The target is a DUF4253 domain-containing protein from Myxococcaceae.

Target sequence: MGPDAHVPQRAGVHLPVLLKAGESTPSLVKVTAMSRRWEERYGARVASVQPGIVEWVVERAPKDWDDALALAREQLALTPSDVGTAEQEAAALMRSTTWYLWWD

Starting minibinder: MKIESGELFNFSSKSRRIRKILHKIFFFVKQIYTNPSEKRKALKKLVIEFIKEEIPKVDPEVGNLLEKIIRLIKENDYPGALEALFSYINKLA

Computed backbone of the complex, before any changes:
């Protein structure tokens, strides 16, 4: 049996959203959907949580530019920022086994 | 010491923009520090250029911090860069 289908083990991604609410806070529906997608696609798992911050460890990092750019766009859709570009984020995410998401 | 209400508005808005910039740099520096050495050279250059583009857009105090971050990155002192960034972020709270 692969990743457990039961929802309770995803509570880690909900705490940062619940602990810090503001104009840029991602919805719980989107956070849940994206964490399922990223676990399936990249083996991404929450490693650390703080108010408005989620850090991840990633078993299967994006390995080519198209994949890294798609991931960067998904992360920016979840946590929009007018600082930096999707291309700069993609370059940083390429082959990366750690992610850092923050909103204010 | 007393802060005028107008200064409080400007400080809060400026603080939020500065926090966005510093957290993005924090992310980039963490990526340099945690990734394989062959990726590190290219990412290091990208991050330094990103920081340089932000320096003229911020006030002198933050600009001085960003110049310090560039020096620490060039010296491969990534823990030092991360600590300096996080320390300043906490001062803005």

All structures and binding outcomes here are predictions, with no measurements behind them.

## Candidate 1

N35→Y/L46→H gives a far better predicted binder and becomes the running best. In the binder's loop, N35 only grazes the target, whereas Y35 lies against target A92, R95 and S96 and hydrogen-bonds to the backbone of A91, A92 and R95. In helix 2, H46 gives up the leucine's contact with target Q88. The tyrosine is the likelier source of the gain, though neither swap is tested alone.

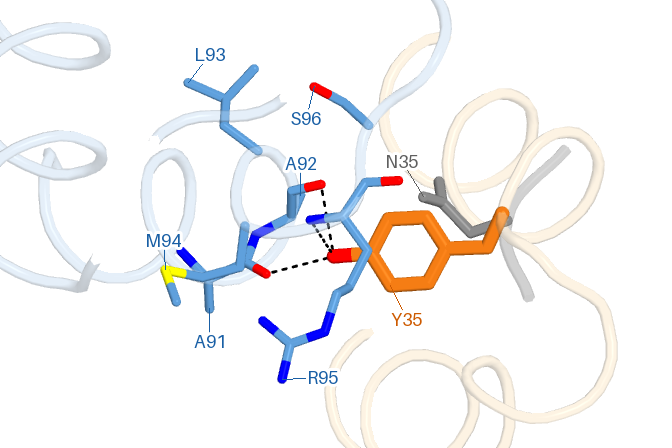
N35→Y beside target A91, A92, R95 and S96, with the old side chain gray, the new one orange and target residues blue. Here and below, any dashes link polar atoms that lie close in one sampled model; some don't hold up in repeat predictions, and the text doesn't count them.

## Candidate 2

R17→Q/Y35→F is predicted to be very harmful, and no reliable complex emerges. Glutamine removes the helix 1 charge that pairs with target D82, while phenylalanine lacks the hydroxyl that tyrosine can offer the target backbone. Either loss could matter.

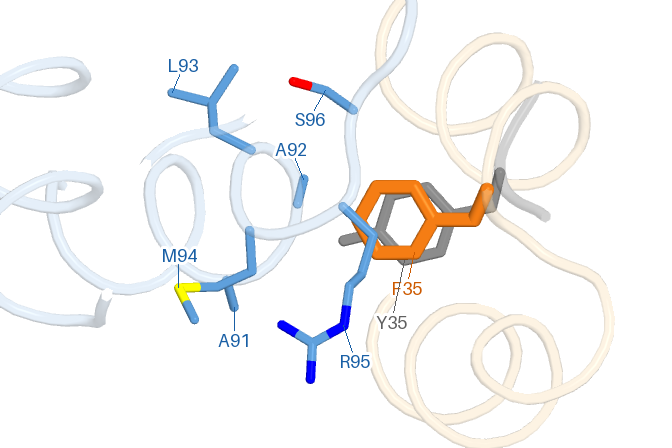
Y35→F laid onto the earlier pose, near target A91, A92 and R95.

## Candidate 3

K20→R/K24→Y/F27→K/Y35→P makes a much poorer predicted binder. On helix 1, R20 adds a salt bridge to target D104, Y24 trades the bridge to target E89 for a hydrogen bond to Q88, and K27 picks up E89 while leaving target A92 and L93. P35 keeps none of the tyrosine's contacts, a loss the new polar pairs may be unable to offset.

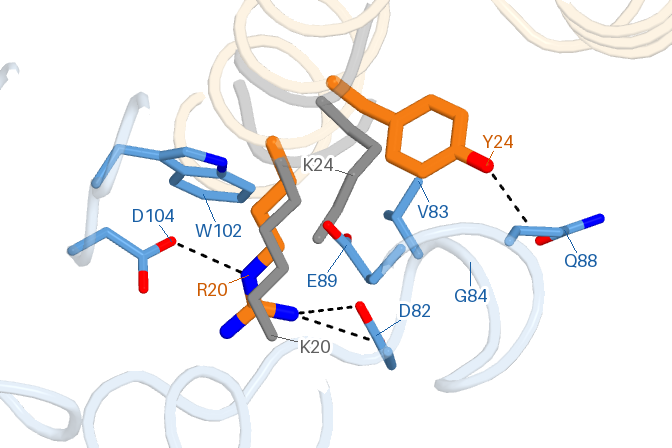
K24→Y and K20→R near target D82, Q88, E89 and D104.

## Candidate 4

R17→G/Q31→A is predicted to be strongly harmful, leaving the binder's placement uncertain. In the running best, R17 pairs with target D82, and Q31 touches target A92 and hydrogen-bonds to the T98 backbone. Trimming both plausibly loosens helix 1 at two separate points.

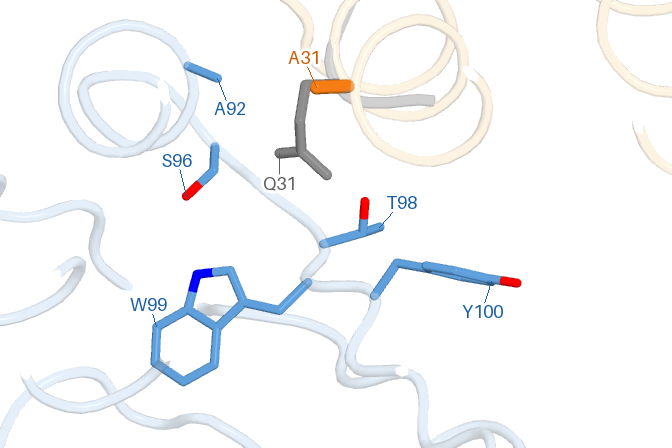
Q31→A laid onto the earlier pose, near target A92 and T98.

## Candidate 5

With K24→Y/F26→Y, the design is a far poorer predicted binder. Y26 rests on target Y100 just as phenylalanine does. Y24 again reaches target Q88 at the expense of the E89 salt bridge, making that lost charge pair the main suspect.

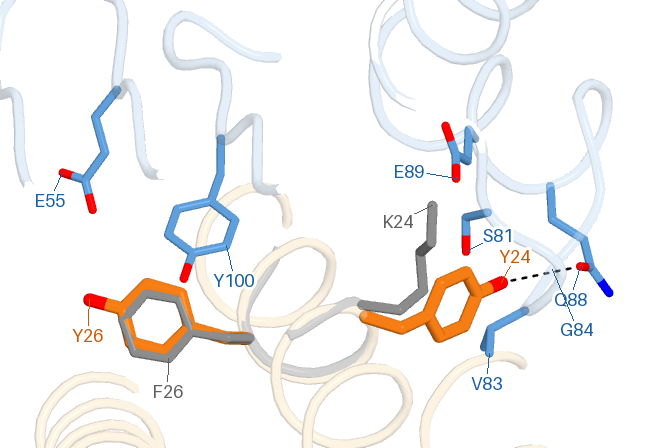
K24→Y and F26→Y with target V83, Q88, E89 and Y100.

## Candidate 6

S15→R/F26→Y/K39→D/H46→I is predicted to be helpful, and all four swaps enter the running best. On helix 2, K39 sits close to the equally positive target R95, and D39 settles against that arginine instead. Relief of repulsion is a reasonable explanation, since position 15 still makes no lasting contact, Y26 stays on target Y100 and I46 only brushes target A91. The presence of Y26 here also points to K24→Y as the previous candidate's problem.

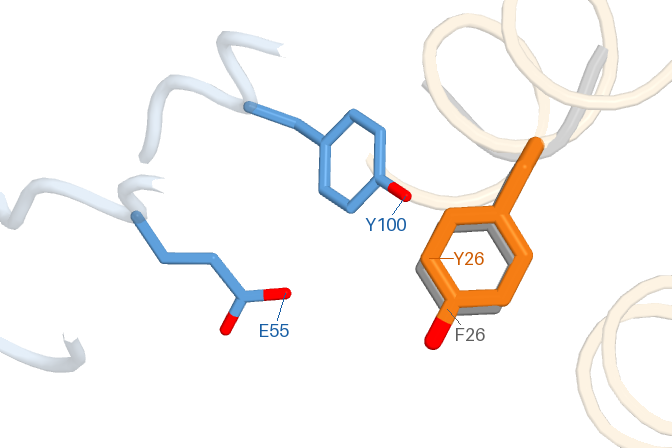
F26→Y beside target E55 and Y100.

## Candidate 7

I21→A/K24→E/F28→H/D39→A yields a much poorer predicted binder, with no dependable pose. The swaps shrink the side chain on target V83, put an acid where lysine pairs with target E89, make the ring on target Q88 and A92 more polar, and remove the acid beside target R95. Their effects cannot be separated.

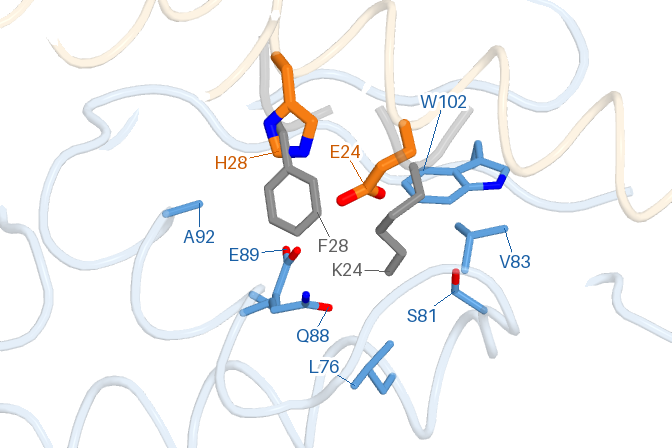
K24→E and F28→H near target V83, Q88, E89 and A92.

## Candidate 8

R17→K/F27→Y/Q31→Y/T34→H is predicted to be very harmful. K17 keeps its charge but loses target D82, and H34 drops the threonine's hydrogen bonds to target T97 and T98. Y31 spreads over the target from A92 to Y100, while Y27 shifts toward target W102. Binder H23 loses its hydrogen bonds to target Y100 and W102, suggesting that the added bulk disturbs neighbouring contacts.

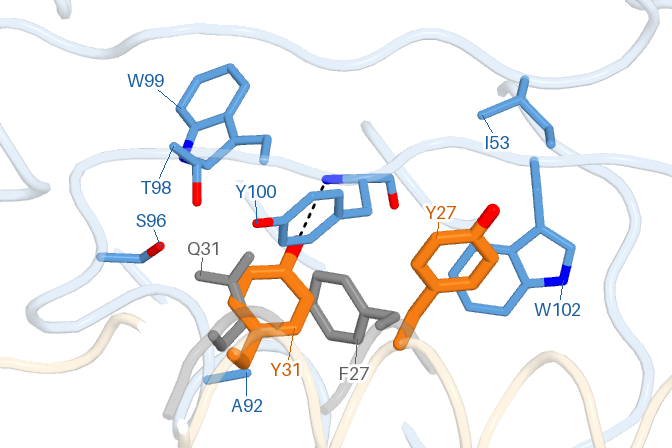
Q31→Y and F27→Y among target A92, W99, Y100 and W102.

## Candidate 9

I21→Y/K24→E is a far poorer predicted binder and cannot be placed with confidence. Both original residues cover target V83. Tyrosine may crowd that spot, and glutamate would turn attraction to target E89 into repulsion.

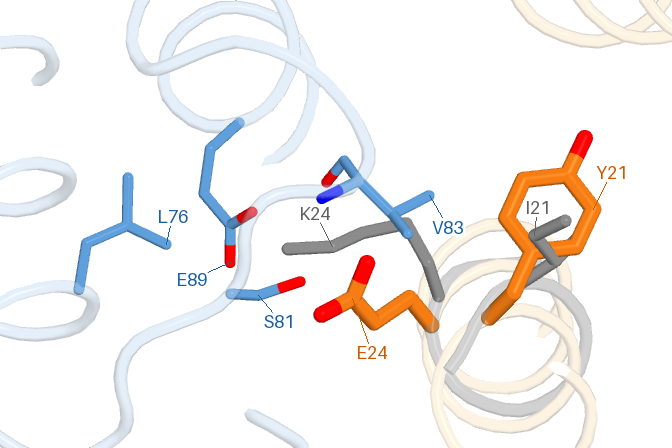
K24→E and I21→Y laid onto the earlier pose, near target V83 and E89.

## Candidate 10

Q31→Y/T34→H is predicted to be highly harmful even without the other swaps of candidate 8. No trustworthy pose results. Q31 and T34 both hydrogen-bond to the target strand at T98, and rings probably fit that geometry less well.

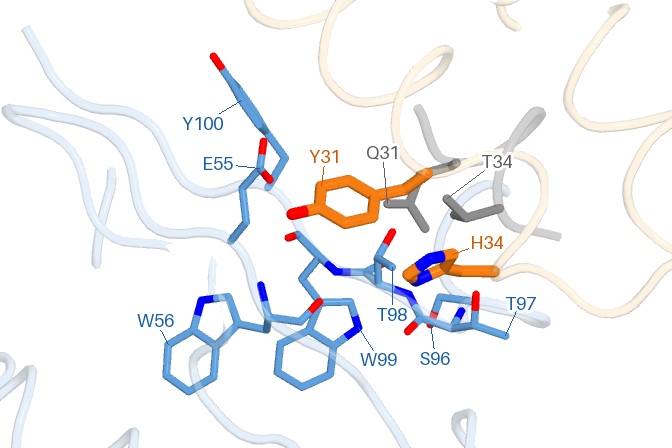
Q31→Y and T34→H laid onto the earlier pose, by target S96, T97 and T98.

## Candidate 11

Q31→E/Y35→H produces a poorer predicted binder. E31 stays on target A92 but hydrogen-bonds to target S96 instead of the T98 backbone, perhaps because glutamate lacks the amide's donor group. H35 still touches target R95 and S96 but makes none of the tyrosine's backbone hydrogen bonds.

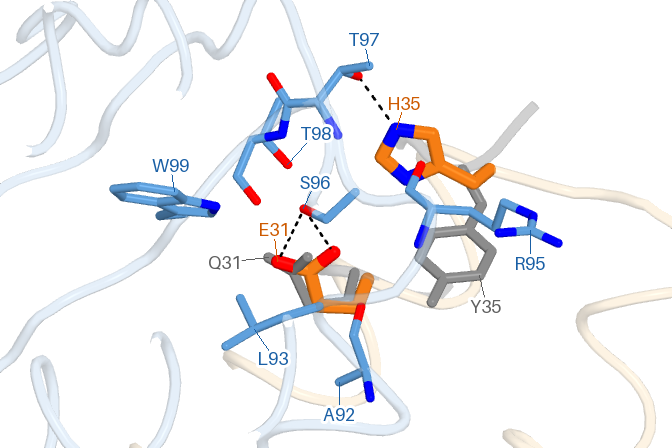
Y35→H and Q31→E near target A92, R95, S96 and T98.

## Candidate 12

F28→L/K30→E is predicted to be severely harmful, with no convincing complex. Leucine offers target Q88 and A92 less surface than the ring does. E30 replaces the salt-bridge partner of target E55 with a like charge, which would be expected to repel it.

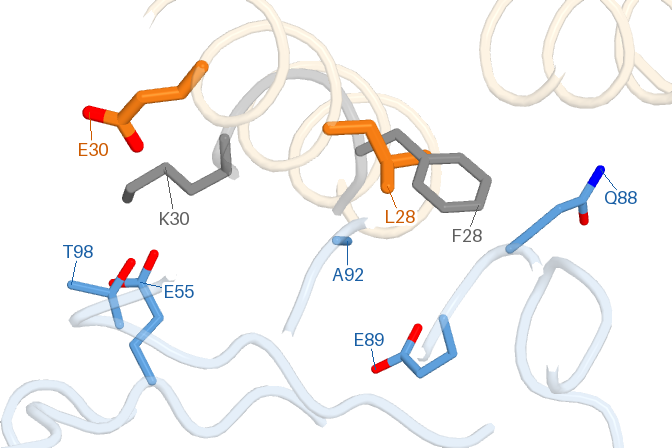
F28→L and K30→E with target E55, Q88 and A92.

## Candidate 13

L43→Q/E53→D, both in helix 2, gives a much poorer predicted binder. The polar Q43 sits on target A91 rather than A92, and the shorter D53 loses a glancing contact with target Q88. Farther away, binder R17 loses its salt bridge and T34 its hydrogen bonds. The local changes alone do not explain so large a drop.

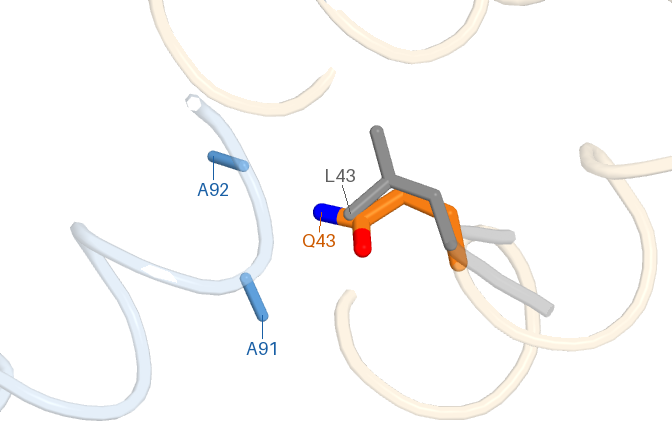
L43→Q beside target A91 and A92.

## Candidate 14

Y26→R/Y35→W/P36→D/F50→M is predicted to be very harmful, and the binder shifts. R26 leaves target Y100, D36 finds no stable partner, and M50 keeps target V83 and G84 while adding Q88. W35 lies on target A92 and R95 without the backbone hydrogen bonds, so a larger ring seems no substitute for tyrosine.

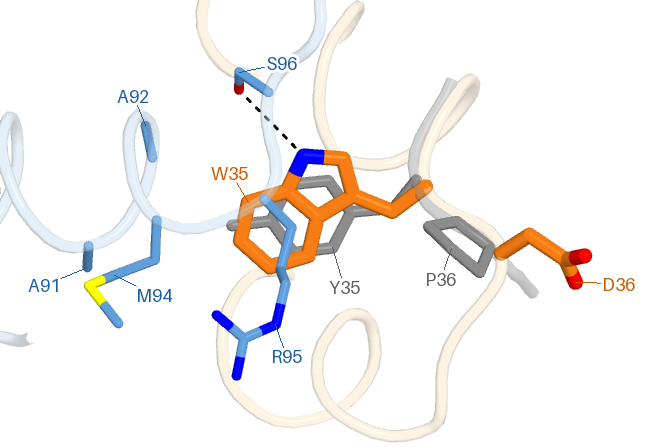
Y35→W and P36→D near target A92 and R95, with the old binder laid onto the new pose.

## Candidate 15

R16→K/F27→K/F28→R/T34→N is a far poorer predicted binder. K16 retains a salt bridge to target E23, and N34 a hydrogen bond to target T98. K27 and R28 abandon target A92 and pair with E89, the pose moves, and binder R17 and K20 lose target D82. The extra positive charges may pull helix 1 out of register.

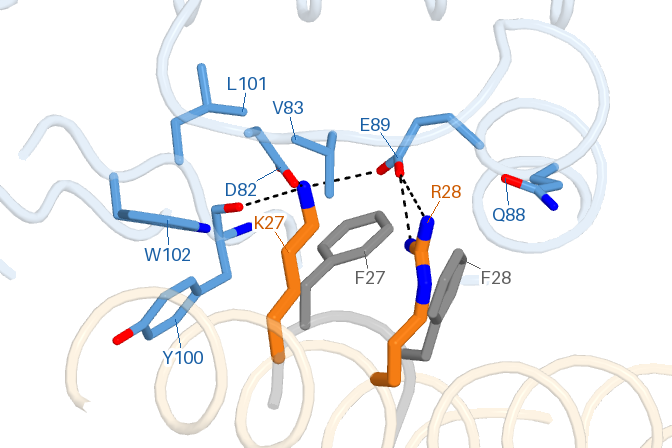
F27→K and F28→R near target D82, E89 and Y100.

## Candidate 16

K20→N/Y26→F/D39→L/F50→Q is predicted to be strongly harmful, and the pose is unresolved. F26 simply restores the starting residue. The likelier costs are the charges removed beside target D82 and R95, and a polar glutamine replacing the ring over target V83 and G84.

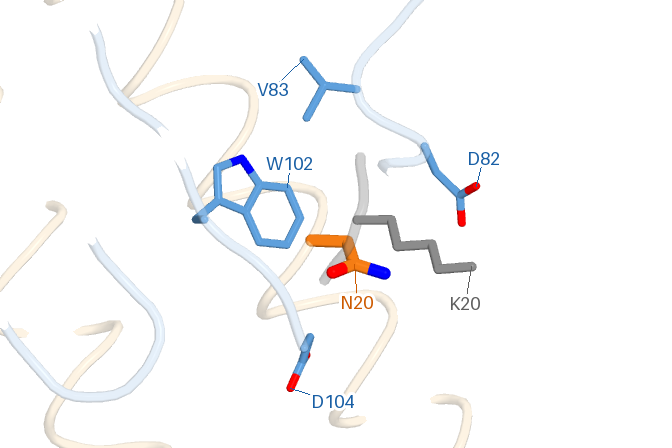
K20→N with target D82, V83 and W102.

## Candidate 17

R19→V/Y35→V makes a much poorer predicted binder. V19 touches target W102 but cannot form the salt bridge to D104. V35 reaches target R95 and S96 but loses A92 and the backbone hydrogen bonds. Small hydrophobic contacts apparently do not replace these polar ones.

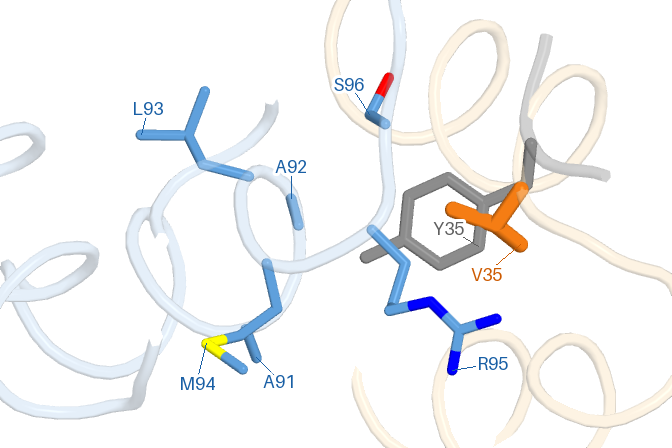
Y35→V near target A91, A92, R95 and S96.

## Candidate 18

I3→L/F27→G is predicted to be helpful and becomes the running best. Loop position 3 has no lasting target contact before or after. G27 gives up the ring's packing on target E89, A92 and L93 and only skims Y100, while binder F28, K30 and Q31 gain packing on target E89, E55 and S96, respectively. Less bulk may let helix 1 settle, but Y35 also loses some hydrogen bonds, so the contacts explain the gain only in part.

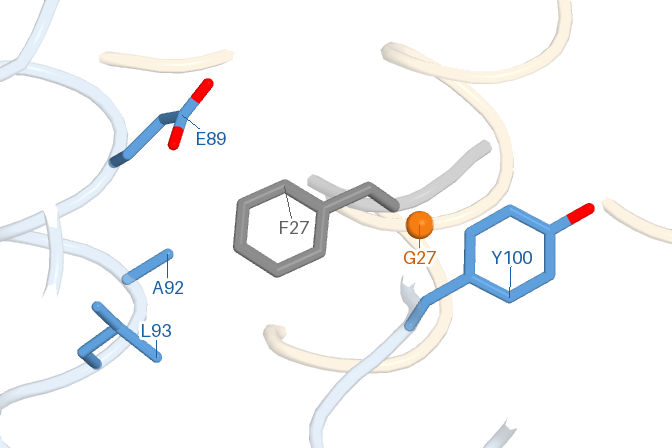
F27→G opposite target E89, A92, L93 and Y100.

## Candidate 19

T34→K/Y35→A gives a poorer predicted binder. K34 stays on target T98 and bonds to T97 through its own backbone, but loses the threonine's hydrogen bonds to target S96 and T98. A35 hardly reaches the target, so the surface that tyrosine covers is probably left exposed.

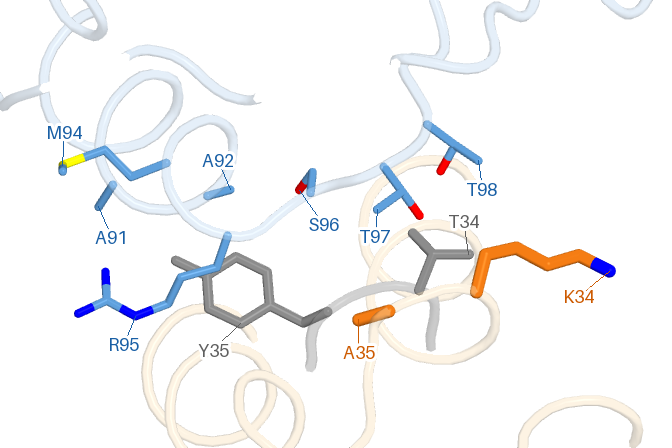
T34→K and Y35→A near target A92, R95, T97 and T98.

## What the predictions favor

The best design overall is candidate 18, a far better predicted binder than the start, with a confidently modelled interface. It carries I3→L/S15→R/F26→Y/F27→G/N35→Y/K39→D/L46→I.

Final sequence: MKLESGELFNFSSKRRRIRKILHKIYGFVKQIYTYPSEDRKALKKIVIEFIKEEIPKVDPEVGNLLEKIIRLIKENDYPGALEALFSYINKLA

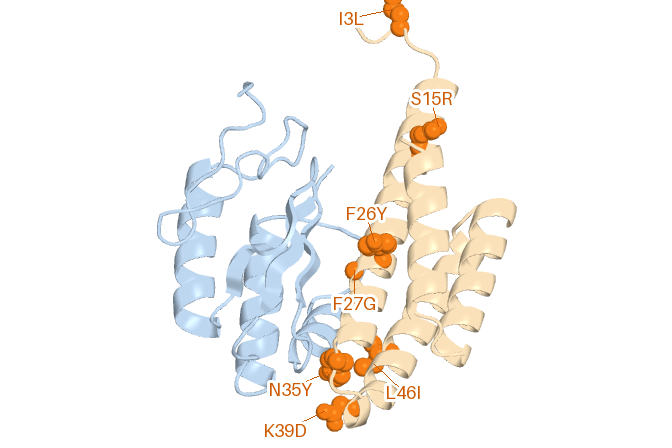
The final complex, with the target pale blue, the binder pale orange and side chains that differ from the start as orange spheres.

Every candidate combines swaps, so preferences at single positions are inferences. Along binder helix 1, the predictions favor positive side chains facing the target's acids: R17 and K20 at D82, R19 at D104, K24 at E89 and K30 at E55. Beside target R95, they favor an acid at binder position 39.

They also favor hydrophobic cover, with binder I21 and F50 on target V83, binder F28 and L43 on target A92, and an aromatic residue at 26 on target Y100. Binder H23 hydrogen-bonds to target Y100 and W102, and binder Q31 and T34 to target T98. At position 35, tyrosine combines packing with hydrogen bonding to the target backbone, and every candidate that replaces it is a poorer predicted binder.

The predictions argue against acids at binder positions 24 and 30, rings at 31 and 34, and added positive charge at 27 and 28. Position 27 appears to need no side chain at all, despite its broad contact in the starting design.